Mutating an antibody Fv against a VapC ribonuclease

The target was the ribonuclease VapC from Chloroflexota, possibly a single domain of it: MNEVILDTDILSEVLKGKDKAVYEQATAYQTAVGHLTTTTITLMEIVFGLQRRQQQEALTAVLRFVKQGKLIALPFDNRCAILAGELYAKLEGTGQRIGQANTMIAATAVVYQLPLITGNQRHYQRIAGQGYNLTMSNWRES

The starting heavy (HC) and light (LC) variable domains were: VH: EVQLQESGPGLVKPSQSLSLTCTVTGYSIASGGVWNWLRQLPGNKLEWMGYILSDGSTNYNPSLKRRISITRDTSKNQFFLQLNSVTTEDTATYYCARGPQRLRRILDYWGQGTSVTVSS VL: DIQMTQTTSSLSASLGDRVTISCRASQDVSFFVNWYQQKPDGTVKLLIYYADELQSGVPSRFSGSGSGTDYSLTISNLDQDDIATYFCQQILFSPTTFGGGTKLEIK

Co-folded model of the target and the binder:
């Protein structure tokens, strides 16, 4: 298995452990790759969701994974920011907005040239459909 | 140091299949990386043909979609190109190249290239 | 597919000169442009990635610039070893595509 970026919905499901297909994919992936990879935008969304629901045990586990290098969040650097701004303007101009966070996640995936694992394929297809080098798949549909 | 070397027949008849081998030394293709085939057609026309990842998954140029197959043998540290139903328009210099696991479309190591002529 | 156009197919210059090789994309590629050197014997080497990042081991007399649709490779203090064909590549859109090359000769 090669490195992929986990979108928020997939990483949330990995952490919950309730979807058998996602759990099996994540287990095989971690055995082969040695860590999970996501974006700093997804990390922010996961931390927000856990904090607002007061799920302190799960939050502590996520923070431990990050400190141990078991979960790597790719930084949203200047190149990501520039591309995200361009994408956001282009999608808005064509009436195909997918939200700011999703646009930032997609830009990160394009900059690092890594596939995005997501259940929101319809949203991200609006970027891939314009010819951008964005590959998607969904671990819920093995 | 990572090295790539192409090998295979230099002459192929029309309608047959072109088969090439890339032998990699100094890096395990099972460990990671992106393993590409490219060709340079007459007139300096470089074309990306496709890649295979360390897990065996592939990505192909749509222009070649039904004719191309890229495979690997990790025990021999080799990956392979098969191009079916060739014509004289497939006459080119063929290259294998490596891309890093992140930034997969950057080609940081290239083979020396092998010339293939398609003629009867 | 994204067309990468190098309008100058051949360029002659003298040792020690500074030359600029241009590449234009058919649409905005947001600095996702790489440059390659192909020597007369056919060997290919990566020079520049992400428009202006110098690959390890490449002399600093090579530099890249550009944005949007317009990108350039500049070679300062031309050396005999710089006799080659230079290609640009875009990696933002799928499939990745290359320019037609600019052949550099030293007179």

The HC faced the target's N-terminus, M1 to E3, and its Y112 to P115 stretch. The LC covered the target helix carrying R79, I82, L83 and E86, plus the G131 to N133 loop. Numbering is sequential along each chain, and the best design at any point served as the template. All structures and binding effects here were computed, and however believable, none was measured.

The first variant, HC R102→S, was a far poorer predicted binder. This CDR-H3 arginine had formed a salt bridge with target E3 and leaned against L114. Serine has neither the charge nor the reach for that, which probably explains why the complex could no longer be modelled reliably.

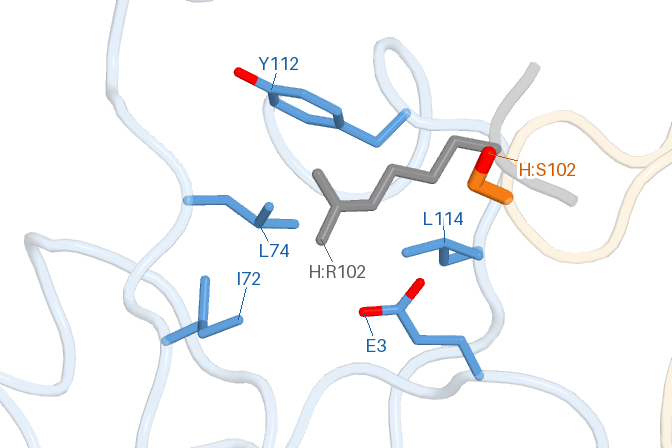
HC R102→S near target E3 and L114, with the old side chain gray, the new one orange and target residues blue. Throughout, dashed lines are the polar contacts of just the one model drawn; the text goes by what most predictions agree on, which may be fewer bonds.

LC F31→E with LC I91→R was expected to reduce affinity. In CDR-L1, F31 had rested on target I82, whereas glutamate found no lasting contact. In CDR-L3, R91 kept the backbone hydrogen bond to target Q113 and added a side-chain one. Losing the hydrophobic contact may have outweighed that gain, but the mutations were not tested separately.

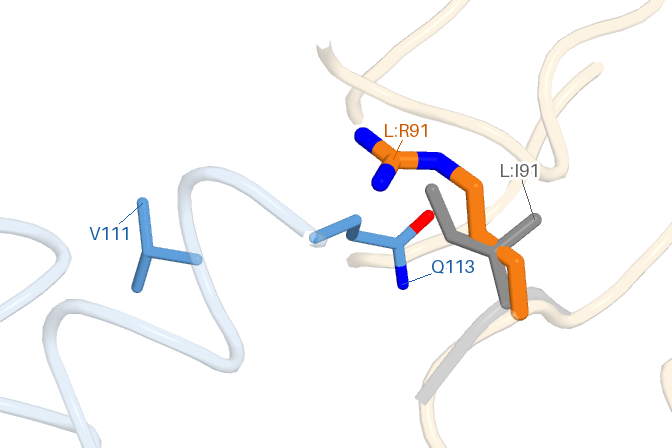
LC I91→R with target V111 and Q113.

Combining LC F93→Y and LC S94→Y made the Fv much less likely to bind, by the model. F93 had lain against target G131 and Y132, while S94 touched N133 and made a backbone-to-backbone hydrogen bond with G131. The variant had no dependable binding mode. Extra bulk could have crowded this close approach, though neither tyrosine can be singled out.

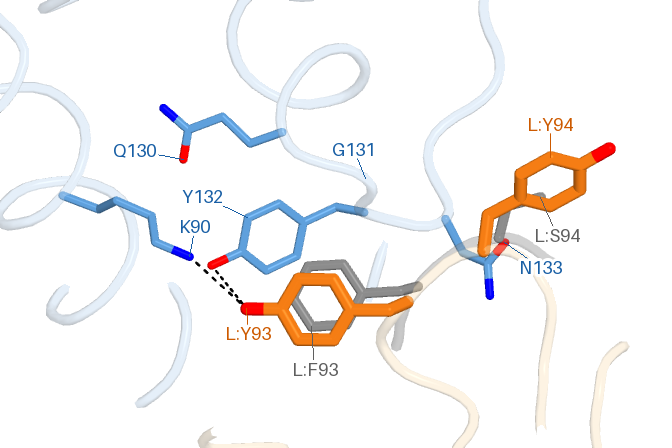
LC F93→Y and S94→Y beside target G131, Y132 and N133.

LC S30→K was expected to reduce affinity sharply. The CDR-L1 serine had hydrogen-bonded to target E86, and with lysine the model could not settle on an arrangement. A positive charge beside a glutamate looks attractive, but lysine may be too long for a spot that suited a short hydroxyl.

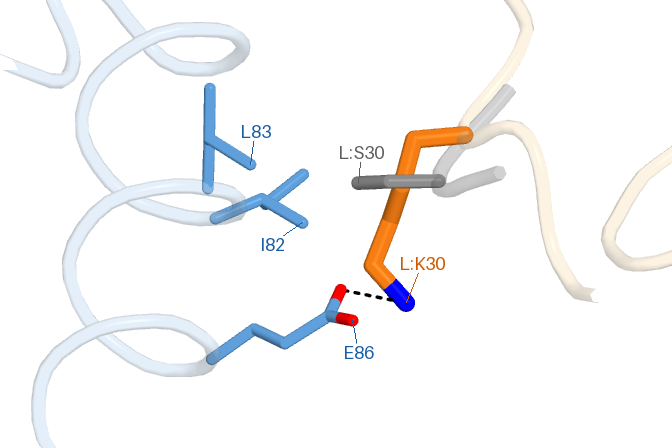
LC S30→K with target I82, L83 and E86.

With HC L53→S, predicted affinity hardly moved. The CDR-H2 leucine had sat against target N2, which serine only grazed, so that contact apparently contributed little. The starting design remained the template.

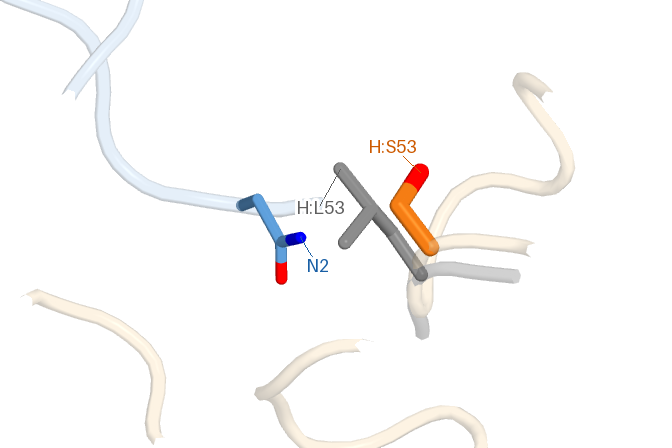
HC L53→S next to target N2.

HC L103→Y gave a better predicted binder and became the template. Tyrosine preserved the leucine's contact and backbone-to-backbone hydrogen bond with target Y112. It also reached V111 and R79, hydrogen-bonding to the latter, while neighbouring HC R104 engaged target Q113 more closely. A ring tipped with a hydroxyl suits such a mixed polar and nonpolar patch, although the gain could also have come from how the loop settled.

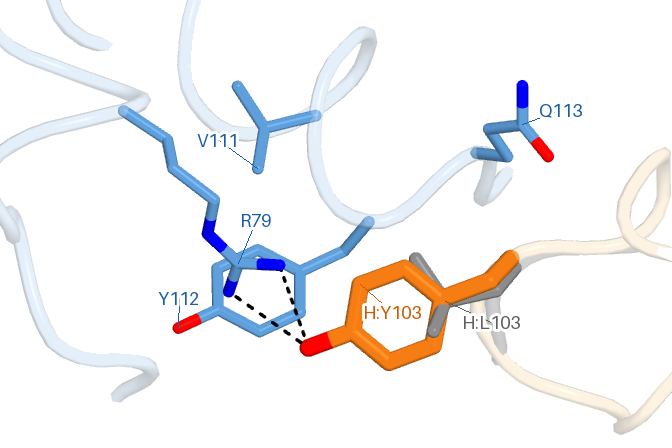
HC L103→Y among target R79, V111, Y112 and Q113.

On this template, HC R102→I was much less likely to bind, by the model, and yielded no trustworthy complex. Isoleucine might in principle replace the arginine's contact with target L114, but it cannot pair with E3. Alongside the serine result, this suggested a need for a long, positive side chain.

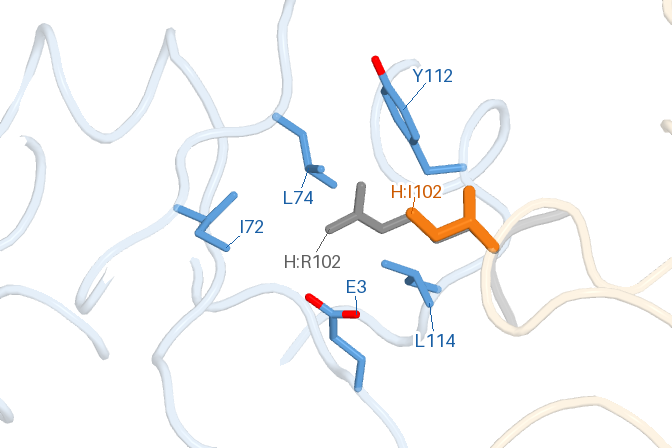
HC R102→I with target E3, I72, L74, Y112 and L114.

HC I106→L left expected affinity about the same. The CDR-H3 isoleucine had only brushed target Q113, and leucine made no persistent contact. HC Y103 and R104 lost some packing against the target, with no clear cost.

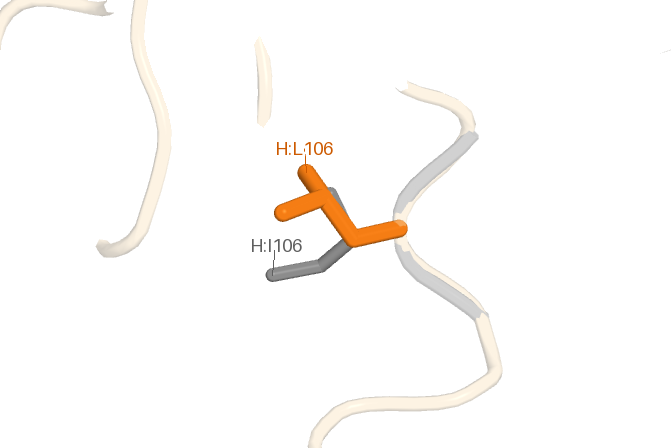
HC I106→L, with no target residue near enough to be drawn.

The pair HC L53→I and HC R104→S was about as likely to bind as the template, by the model. I53 touched target N2 as leucine had. S104 kept the hydrogen bonds with target Q113 but gave up the arginine's packing on Q113 and P115 and its bond to the E3 backbone. HC Q101 picked up a bond to that backbone, perhaps compensating. Neither mutation was kept.

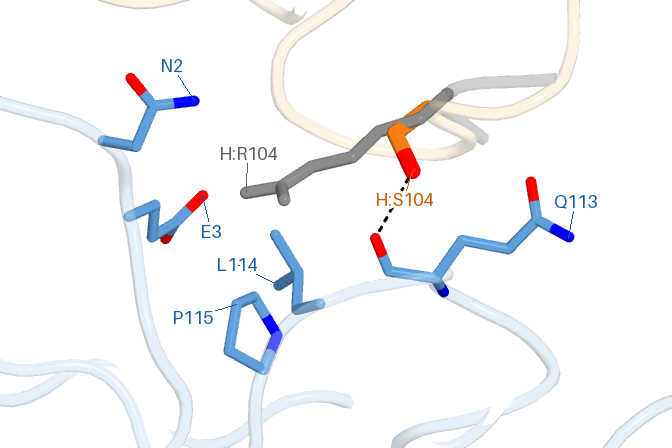
HC R104→S with target N2, E3, Q113, L114 and P115.

A far poorer predicted binder came from LC F93→Q. Without the ring lying on target G131 and Y132, no convincing complex emerged. Glycine leaves the backbone exposed, and a flat, nonpolar ring probably covers it better than a flexible amide. The earlier tyrosine variant kept a ring, but it also added a hydroxyl and altered LC S94.

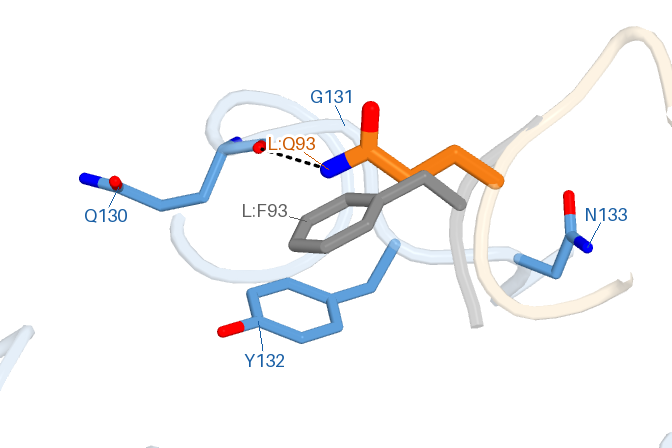
LC F93→Q against target Q130 to N133.

HC Y103→G produced no appreciable change in predicted affinity. The side-chain contacts with target R79, V111 and Y112 vanished, but the backbone bond to Y112 survived. Meanwhile LC F32 reached target V110, LC Y50 bonded to the V111 backbone, and LC E53 met R79. The ring therefore seemed dispensable when the LC could make up for it. Tyrosine stayed in the template.

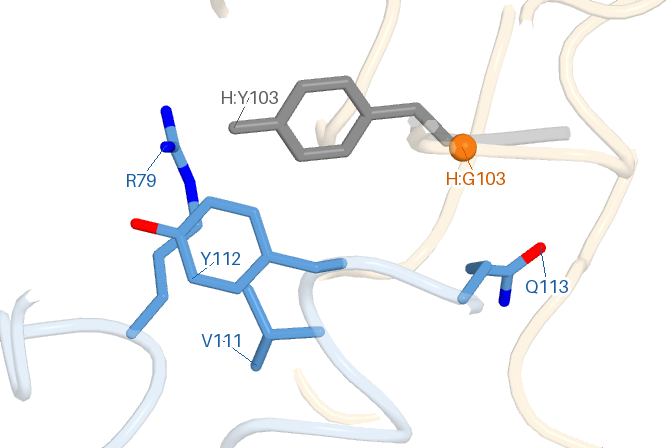
HC Y103→G near target R79, V111, Y112 and Q113.

Together, HC R105→W and LC I91→H were expected to enhance affinity, and both were carried forward. W105 lost the arginine's hydrogen bond to target N133 but still lay against Q113 and N133 and kept its backbone bond to Q113. H91 bonded to Q113 through its side chain, and its backbone bond switched from Q113 to N133. LC F32 also gained contact with target V110. Aromatic rings can sit well against amide side chains, but the credit cannot be divided between these two.

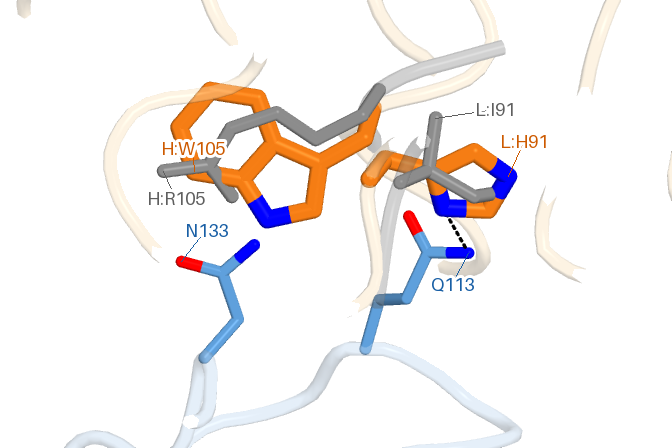
HC R105→W and LC I91→H around target Q113 and N133.

HC I106→N made a better predicted binder and was adopted as the template. Like isoleucine, asparagine scarcely reached target Q113, so its own contacts did not explain the gain. Elsewhere, HC S31 and Q101 bonded to the target M1 backbone and HC Y103 met Q113, while LC H91 lost its hydrogen bond to Q113. An indirect effect on the shape of CDR-H3 is plausible.

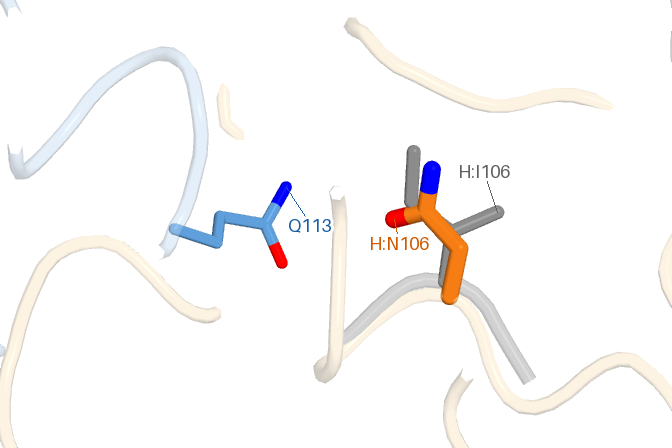
HC I106→N with target Q113.

HC N106→G was expected to reduce affinity greatly. The faint contact with target Q113 disappeared, as did those recent gains by HC S31, Q101 and Y103, although HC S54 found new bonds to target M1 and N2, and HC R102 reached L74. Since isoleucine, leucine and asparagine were all tolerated, glycine may have left the loop too flexible.

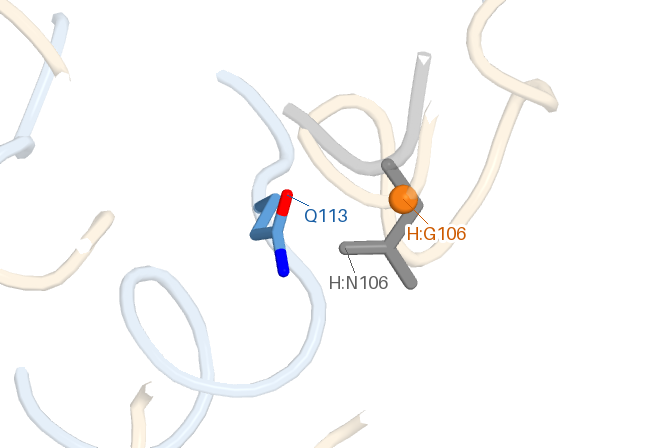
HC N106→G with target Q113.

The best design overall, a far better predicted binder than the start, carried HC L103→Y, R105→W and I106→N with LC I91→H: VH: EVQLQESGPGLVKPSQSLSLTCTVTGYSIASGGVWNWLRQLPGNKLEWMGYILSDGSTNYNPSLKRRISITRDTSKNQFFLQLNSVTTEDTATYYCARGPQRYRWNLDYWGQGTSVTVSS VL: DIQMTQTTSSLSASLGDRVTISCRASQDVSFFVNWYQQKPDGTVKLLIYYADELQSGVPSRFSGSGSGTDYSLTISNLDQDDIATYFCQQHLFSPTTFGGGTKLEIK

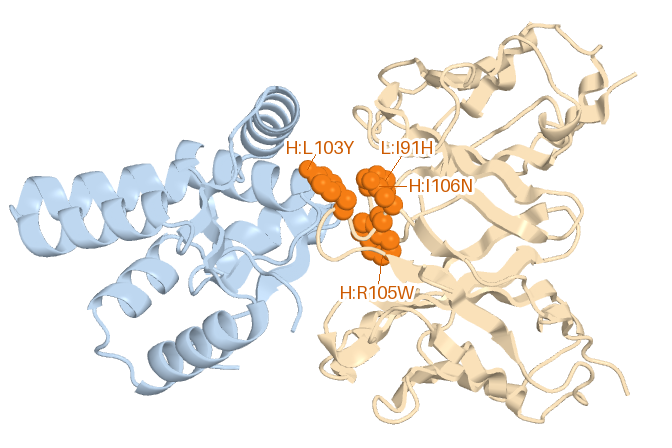
The whole final complex, with the target pale blue, the binder pale orange and side chains differing from the start as orange spheres.

For this target, the predictions favor arginine at HC 102 to pair with E3, phenylalanine at LC 93 over G131 and Y132, and a small hydrogen-bonding serine at LC 30 facing E86. Backbone bonds from CDR-H3 to target Y112 and Q113, and from CDR-L3 to G131 and N133, ran through the modelled interface, with LC F31 and F32 covering the target's hydrophobic I82, L83 and V111. The predictions also favor HC W105 and LC H91 as a pair, asparagine at HC 106, and tyrosine over leucine at HC 103, where glycine did about as well. HC 53 and 104 appeared forgiving. The changes to avoid were shorter, uncharged residues at HC 102, lysine at LC 30, glutamine at LC 93, glycine at HC 106, and the LC combinations Y93 with Y94 and E31 with R91.